# Editing an antibody Fv against ribonuclease VapC

An arginine near the end of a helix, flanked by acidic and hydrophobic residues, marks this site on ribonuclease VapC from Actinomycetes. All structures and binding effects described here are computed, not measured.

Target: MIYLDSCALVKLVITEQETAALLARLRGHDEEVVTSELALTEVIRVVRRSCYTAQRELRVEPAVLDQRLTAAAEVLDRVDQLVVDTDTLLRAGMFADDPHLGSLDAIHLVCALEIGPDLASFITYDRALAKAAADRGIPVEQPH

Starting Fv: VH: EVQLVQSGPELKKPGASVKVSCKASGYTFTDYGMNWVRQAPGQGLEWMGWILPRFGILTYADDFKGRFVFSLDTSVSTAYLQISSLKAEDTAVYYCERRGGDSNWGQGTLVTVSS VL: DIQVTQSPSSLSASVGDRVTITCITSTDPVFGANWYQQKPGKVPKLLISGYGRLQPGVPSRFSGSGSGTDFTLTISSLQPEDVATYYCLQQGGTPHTFGQGTKVEIK

A model of the two together, with the target as the first chain:
């Protein structure tokens, strides 16, 4: 399995500098792509915010916003989501490594840890999350 | 076991309407998208669009914007395709297909439009 | 829209021959392309998803590969029951697009 966090998934919805390398990494094998149920909220919210200015004004035509939200939903529909239940939330909250690791990053990390030996790669572009994952022996990648 | 069971064949006159049903079983209906695919006699497969119930999103291919309407009734796990103002060129087999994970197809519904 | 060009449009081969069908997309589809088999009078059946994932119950003589915009379905040893029309589907953006189909027949 290859785990993508929300920042990696956003690069499949919105073309960024790393998108080409990420696509090439995903094409290179037949491994299952997974994420957390948390990504259902995070990816859609990030994509929505990308259509607004810092003053909370819509910076694109309404049809462009709809197109981007549809693209986000389509990416999420094709990626399996690991369940975030109460036990996952409690383990993420009790995660002792790096007391500054944010709640959302901790949830992603705990979801990835639950995959166990079947986890071939953890793809994130967040430095704090990448370090926390690497410290636990997770194979971290940042295709770029 | 995932099953998609479509309504039976329809014979219609030009200008009429038809509603094709696709009843799903063997999975959580709202967790997966439902595609609609058309195949005119002797022709290839044509993607009409899909409905993503988890997101409340409907997408129609350009040729199917207007007279074609996708809908759901989640209480009976059924997807619908409604075609209004039927034309002779709407004569085709219409398939529903569940996407996401494994692919499953309905048996198809022949809609014949003739005077 | 992502354009899809499938080739050849038809082919005729002998039992045991290696058959190759090609699907070229105008852009790189995010999750690759699917391959469907439709036997005469039957519903389509998914054979291969994405970048070459063989579906359960599909004979191992079927294989798929994909790199960027180029996708290939291969039948390593054609059998009589493989007489069908084969379609690729790009699913990397809406509208999703089927190839025109490839009709495979036995000589």
């Amino acid at each position: 399995m290859i785990y993508l966090d929300s920042c990696a998934l956003v690069k499949l919805v919105i073309t960024e500098q790393e998108t080409a390398a990420l696509l090439a990494r995903l094409r290179g094998h037949d491994e299952e792509v997974v994420t957390s149920e948390l990504a259902l909220t995070e990816v859609i919210r990030v994509v929505r915010r990308s259509c607004y200015t810092a003053q909370r004004e819509l910076r694109v035509e309404p049809a462009v916003l709809d197109q981007r939200l549809t693209a986000a939903a389509e990416v999420l529909d094709r990626v399996d989501q690991l369940v975030v239940d109460t036990d996952t939330l409690l383990r993420a909250g009790m995660f002792a490594d790096d007391p500054h690791l944010g709640s959302l990053d901790a949830i992603h990390l705990v979801c990835a840890l639950e995959i166990g030996p079947d986890l071939a790669s953890f793809i994130t572009y967040d430095r704090a999350l990448a370090k926390a994952a690497a410290d636990r022996g997770i194979p971290v990648e940042q295709p770029h | 076991e995932v099953q998609l069971v479509q309504s039976g064949p329809e014979l219609k006159k030009p200008g009429a309407s038809v509603k094709v049903s696709c009843k799903a079983s063997g999975y959580t209906f709202t967790d997966y998208g439902m595609n609609w695919v058309r195949q005119a006699p002797g022709q290839g497969l044509e993607w009409m669009g899909w409905i993503l119930p988890r997101f409340g999103i409907l997408t129609y291919a350009d040729d199917f914007k207007g007279r074609f309407v996708f809908s759901l009734d989640t209480s009976v796990s059924t997807a619908y395709l409604q075609i209004s103002s039927l034309k002779a060129e709407d004569t085709a087999v219409y398939y529903c297909e569940r996407r996401g994970g494994d692919s499953n197809w309905g048996q198809g519904t022949l809609v014949t439009v003739s005077s | 829209d992502i354009q899809v060009t499938q080739s050849p449009s038809s082919l005729s081969a002998s039992v045991g021959d290696r058959v190759t069908i090609t699907c070229i997309t105008s852009t790189d589809p995010v999750f690759g392309a699917n391959w469907y088999q439709q036997k005469p009078g039957k519903v389509p059946k998914l054979l291969i998803s994405g970048y070459g994932r063989l579906q359960p119950g599909v004979p191992s003589r079927f294989s798929g590969s994909g790199s960027g915009t180029d996708f290939t379905l291969t039948i390593s040893s054609l059998q009589p029951e493989d007489v069908a029309t084969y379609y690729c589907l790009q699913q990397g953006g809406t509208p999703h697009t089927f190839g025109q189909g490839t009709k495979v027949e036995i000589k």

Numbering is sequential along each chain. Binder residues carry VH or VL, and unprefixed residues belong to the target. Each round edits the incumbent, the best design so far.

## The surface around D77, R78 and L12

Round 1 tests VH G100→R in CDR-H3, where the glycine only grazes D77. The variant is predicted to bind more tightly than the starting design and becomes the incumbent. The arginine forms salt bridges with D77 and D80, hydrogen-bonds to the D77 backbone and lies against R78. Its long, cationic side chain probably exploits an acidic patch that glycine cannot reach.

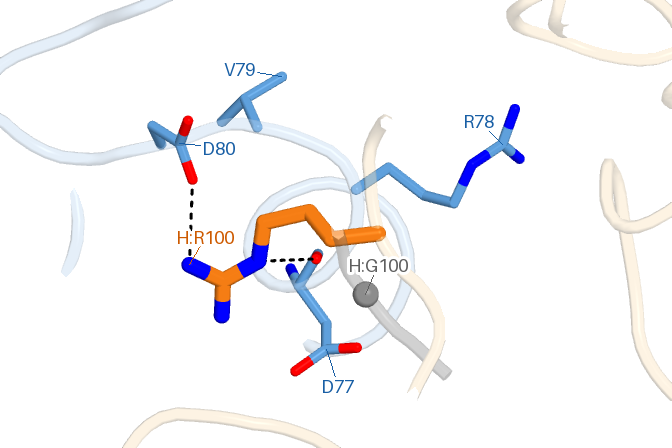
VH G100→R near D77, R78 and D80, with the old side chain gray, the new one orange and target residues blue. Only one of the repeated predictions is pictured each time, with dashes for its possible hydrogen bonds; the text follows the consensus of the predictions, so the two can differ.

Round 2 tests VL V30→W in CDR-L1, where valine touches L12 and makes a backbone hydrogen bond to R78. The edit is predicted to reduce affinity sharply. Tryptophan contacts L12, L23 and R78, but the hydrogen bond disappears. The indole may be too bulky for this hydrophobic spot.

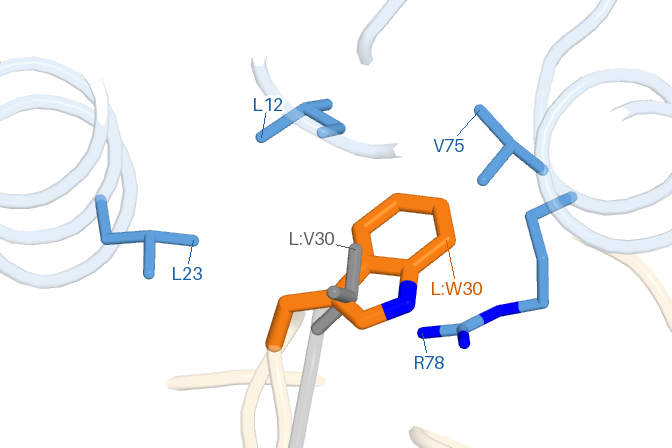
VL V30→W near L12, L23, V75 and R78.

Round 3 tests VL G92→Y in CDR-L3, replacing a glycine that brushes R78. Modelled engagement of the target wanes. Tyrosine hydrogen-bonds to the L12 backbone and VL G93 gains a bond to E74, but VL T94 loses its own and VL F31 leaves V33. Accommodating the ring may disturb neighboring contacts.

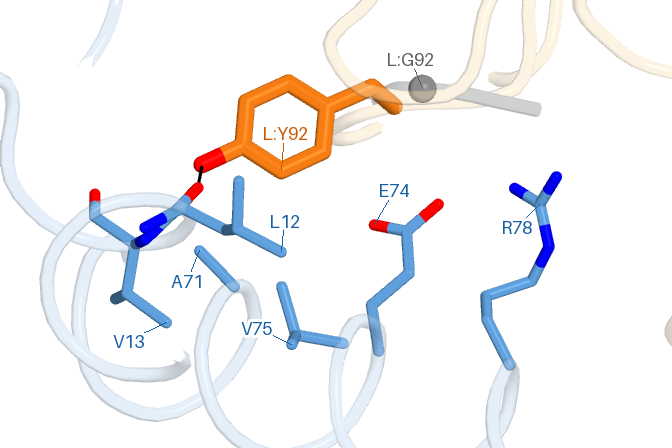
VL G92→Y near L12, E74, V75 and R78.

Round 4 tests VH D31→N + VH R100→G. The CDR-H1 aspartate hardly meets D77, while the arginine bridges D77 and D80. The complex is predicted to be much weaker than the incumbent's. Asparagine remains peripheral, and glycine gives up the salt bridges. Round 1 makes the missing arginine the likely cause, although the asparagine is not tested alone.

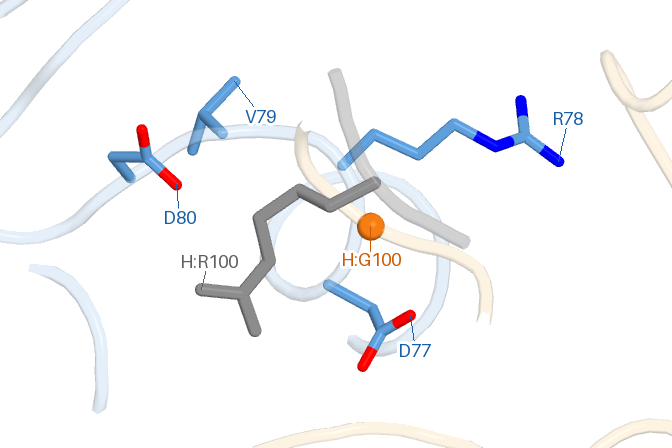
VH R100→G near D77, R78 and D80.

Round 5 tests VL V30→I, again replacing the valine that contacts L12 and R78. The edit is predicted to roughly preserve affinity, and the incumbent stays. Isoleucine touches L23 instead. It too lacks the bond to R78, so tryptophan's size better explains round 2 than the loss of that bond.

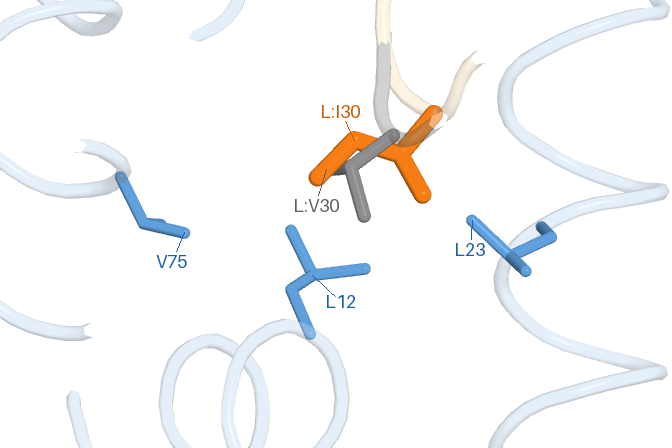
VL V30→I near L12, L23 and V75.

Round 6 tests VH G101→S + VL Q91→E. The glycine has no stable contact, while the CDR-L3 glutamine rests against R78 and bonds to it through the backbone. Predicted engagement is essentially unchanged, and neither edit is kept. Serine finds no partner. Glutamate forms a salt bridge with R78, but VH R100 loses its bridges to D77 and D80, possibly cancelling the gain.

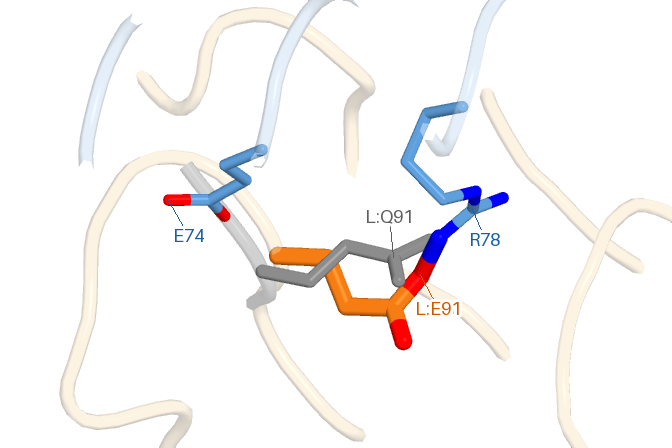
VL Q91→E near E74 and R78.

Round 7 tests VL Q91→W, replacing the same glutamine beside R78. The variant is expected to bind about as tightly as the incumbent, which remains. Tryptophan retains both the side-chain contact and the backbone bond with R78, suggesting that this position has room for bulk but gains little from it.

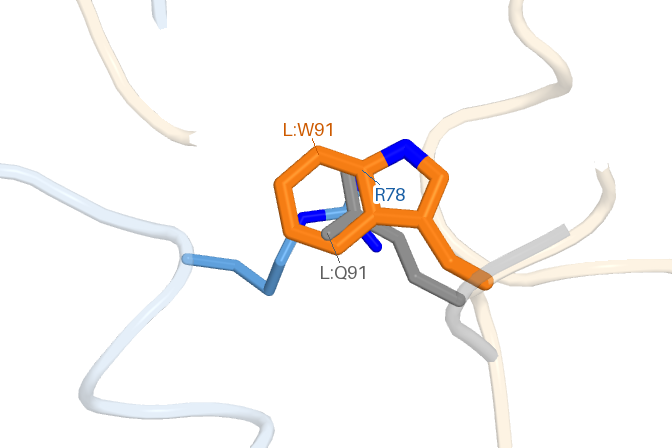
VL Q91→W beside R78.

## The flanks at A73 and R27

Round 8 tests VH L52→H + VL V30→Y. The CDR-H2 leucine lies across A73, E74 and D77, and the valine contacts L12 and R78. The pair is predicted to reduce affinity greatly. No reliable binding arrangement emerges, so contacts cannot explain the loss. An aromatic at VL 30 echoes round 2, but the more polar histidine may also contribute.

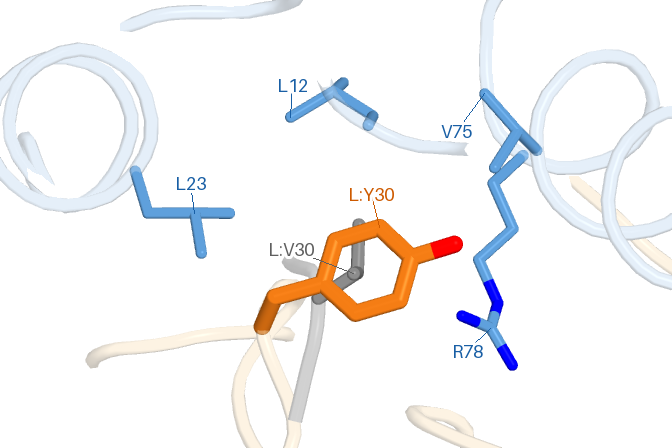
VL V30→Y near L12, L23, V75 and R78.

Round 9 tests VL Y51→W + VL G52→P in CDR-L2. Tyrosine rests on L26 and R27, and glycine skims D30. Computed engagement intensifies, and both edits enter the incumbent. Tryptophan contacts L26, V33 and R78, with hydrogen bonds to the L26 backbone and, through its own backbone, to R78. Proline stays marginal to D30. The indole may cover this hydrophobic surface better and proline may stiffen the loop, but their contributions are not separated.

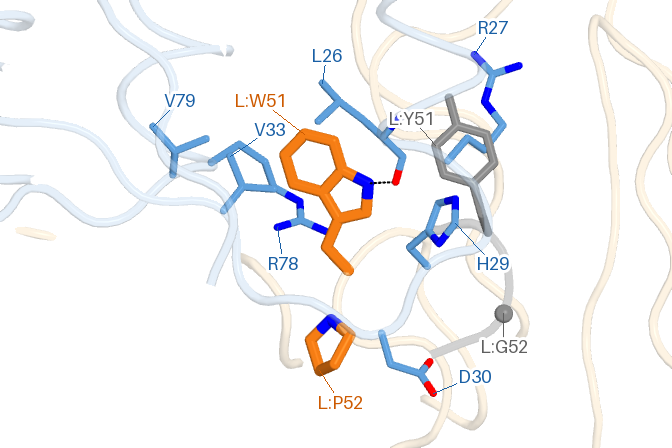
VL Y51→W + VL G52→P near L26, R27, D30, V33 and R78, with the old binder superposed on the new pose.

Round 10 tests VH G101→S + VL D28→K. The glycine now grazes R78, and the CDR-L1 aspartate forms a salt bridge with R27. The variant is predicted to bind far less tightly than the incumbent. Neither new residue holds a contact. Replacing the acidic partner of R27 with a positive charge is a plausible cause, though the serine is not excluded.

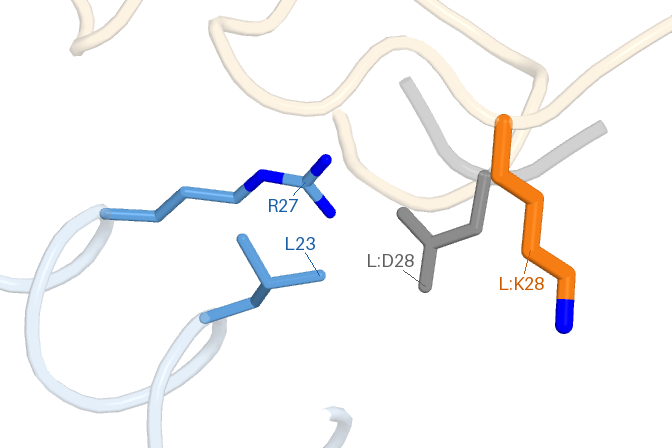
VL D28→K near L23 and R27.

Round 11 tests VH I57→N in CDR-H2, where isoleucine sits against T70. The edit is predicted to reduce affinity severely. The variant cannot be placed on the target with confidence, leaving no contacts to interpret. A polar amide may be a poor substitute for nonpolar cover on this helix.

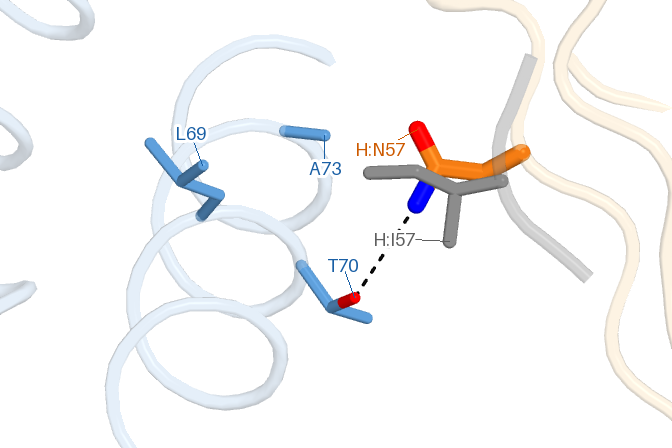
VH I57→N near L69, T70 and A73.

Round 12 tests VL D28→G + VL P29→R. Both original residues engage R27, aspartate by a salt bridge and proline by a backbone hydrogen bond. Modelled engagement falls steeply. Neither replacement maintains a contact, and VL W51 leaves V33. As in round 10, losing the aspartate accompanies the decline, although added positive charge and a looser loop could also matter.

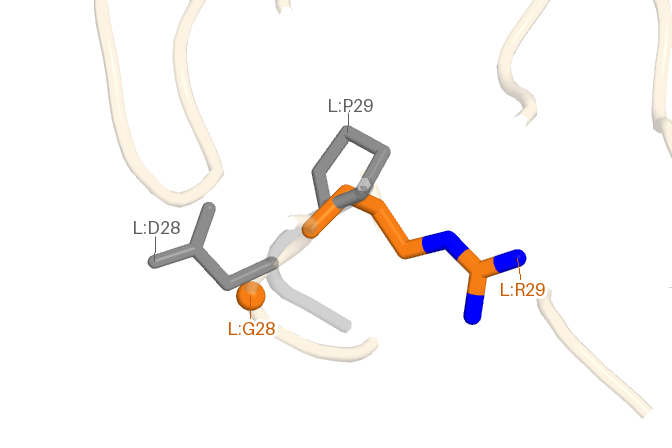
VL D28→G + VL P29→R, with the old binder superposed on the new pose and no target residue close enough to draw.

## The stretch from E74 to D80

Round 13 tests VL F31→R + VL R53→L. The CDR-L1 phenylalanine lies against V75 and R78, and the CDR-L2 arginine against D30. The complex is predicted to be weaker than the incumbent's. The new arginine bridges to E74, bonds to the L12 backbone and touches L12 and V75, while leucine scarcely reaches H29. The binder shifts, breaking the salt bridges from VL D28 to R27 and VH R100 to D77. These losses probably outweigh the local gains.

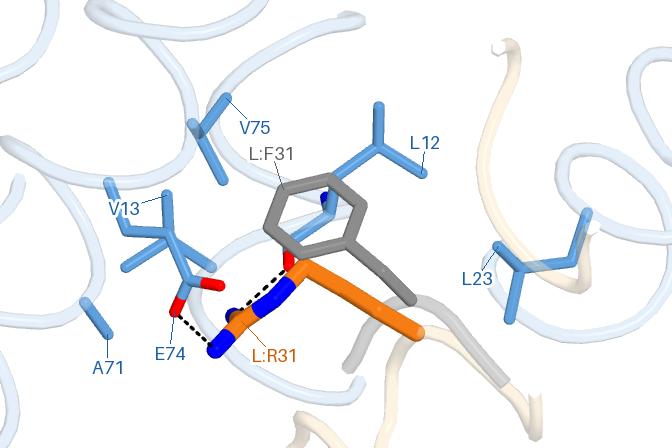
VL F31→R near L12, E74 and V75, with the old binder superposed on the new pose.

Round 14 tests VL V30→A + VL G93→V. Valine contacts L12 and L23, and the CDR-L3 glycine makes a backbone hydrogen bond to E74. The pair is predicted to reduce affinity substantially. Alanine only brushes the leucines, and both VL 92 and VL 93 lose their bonds to E74. Underfilling one spot and constraining the loop at the other could each contribute.

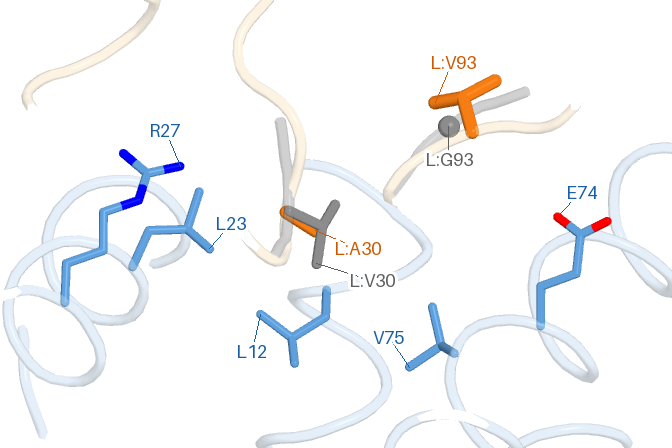
VL V30→A + VL G93→V near L12, L23, R27, E74 and V75.

Round 15 tests VH L52→K, replacing the leucine that contacts A73 and D77. Predicted engagement wanes drastically. Lysine forms a salt bridge with D77 but leaves A73, and VH R100 loses its own D77 bridge. The new charge appears merely to take over an existing partner at the cost of hydrophobic contact, consistent with the histidine variant of round 8.

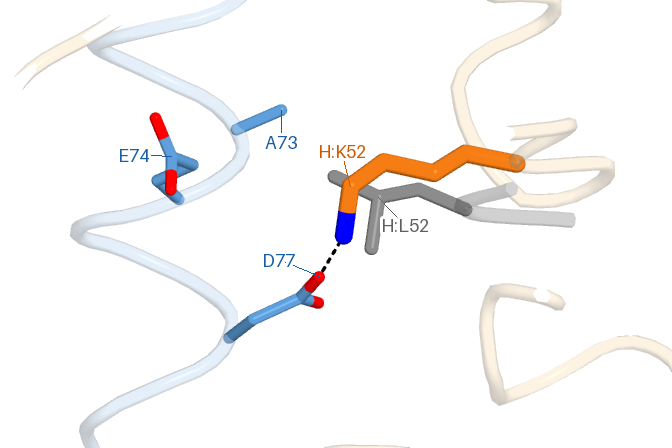
VH L52→K near A73, E74 and D77.

Round 16 tests VH G101→K + VL Q91→E. Here the glycine has only fleeting contact with R78, and the glutamine with E74. The variant is predicted to bind more tightly than the incumbent and replaces it. Lysine bridges E32 and D80, and glutamate pairs with R78, although VH R100 loses its D77 salt bridge. The glutamate brought no net gain alongside serine in round 6, which hints at a role for lysine, but the background differs and neither edit is isolated.

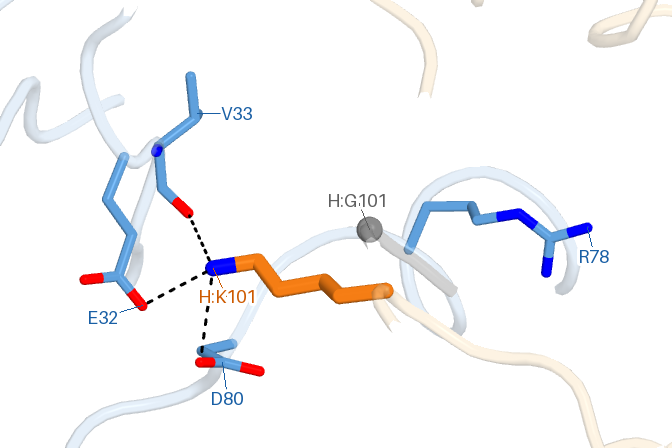
VH G101→K near E32, V33, R78 and D80.

## The assembled interface

The best design carries VH G100→R + VH G101→K + VL Y51→W + VL G52→P + VL Q91→E and is predicted to bind far better than the start, with a confidently modelled interface.

Final Fv: VH: EVQLVQSGPELKKPGASVKVSCKASGYTFTDYGMNWVRQAPGQGLEWMGWILPRFGILTYADDFKGRFVFSLDTSVSTAYLQISSLKAEDTAVYYCERRRKDSNWGQGTLVTVSS VL: DIQVTQSPSSLSASVGDRVTITCITSTDPVFGANWYQQKPGKVPKLLISGWPRLQPGVPSRFSGSGSGTDFTLTISSLQPEDVATYYCLQEGGTPHTFGQGTKVEIK

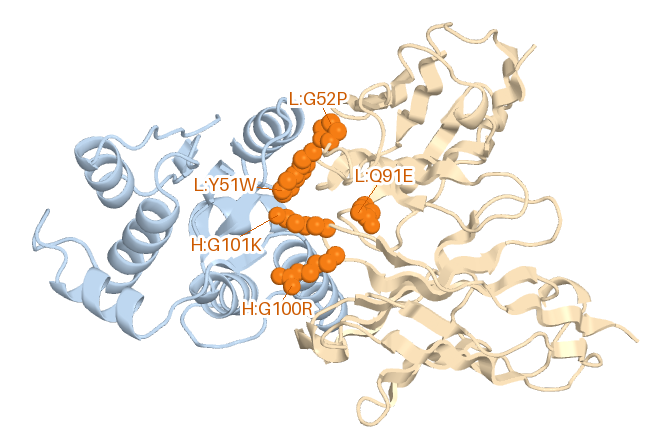
The final complex, with the target pale blue, the binder pale orange and side chains that differ from the start as orange spheres.

The predictions favor long basic side chains in CDR-H3, facing E32, D77 and D80. Arginine at VH 100 has the clearest support, while lysine at VH 101 is supported together with glutamate at VL 91, opposite R78. They also favor keeping aspartate and proline at VL 28 and 29 beside R27.

Hydrophobic contacts carry much of the remainder. The models favor leucine at VH 52 over A73, isoleucine at VH 57 over T70, valine or isoleucine at VL 30 near L12 and L23, and phenylalanine at VL 31 over V75. Tryptophan at VL 51, paired with proline at VL 52, suits the L26 and V33 surface. VH F55, never edited, covers L40, I44 and L76, and glycines at VL 92 and 93 offer their backbones to E74.

The predictions disfavor aromatics at VL 30, added bulk at those glycines, positive charge facing R27, and polar replacements at VH 52 or VH 57. A new salt bridge is not expected to help when it displaces an existing one and sacrifices hydrophobic contact.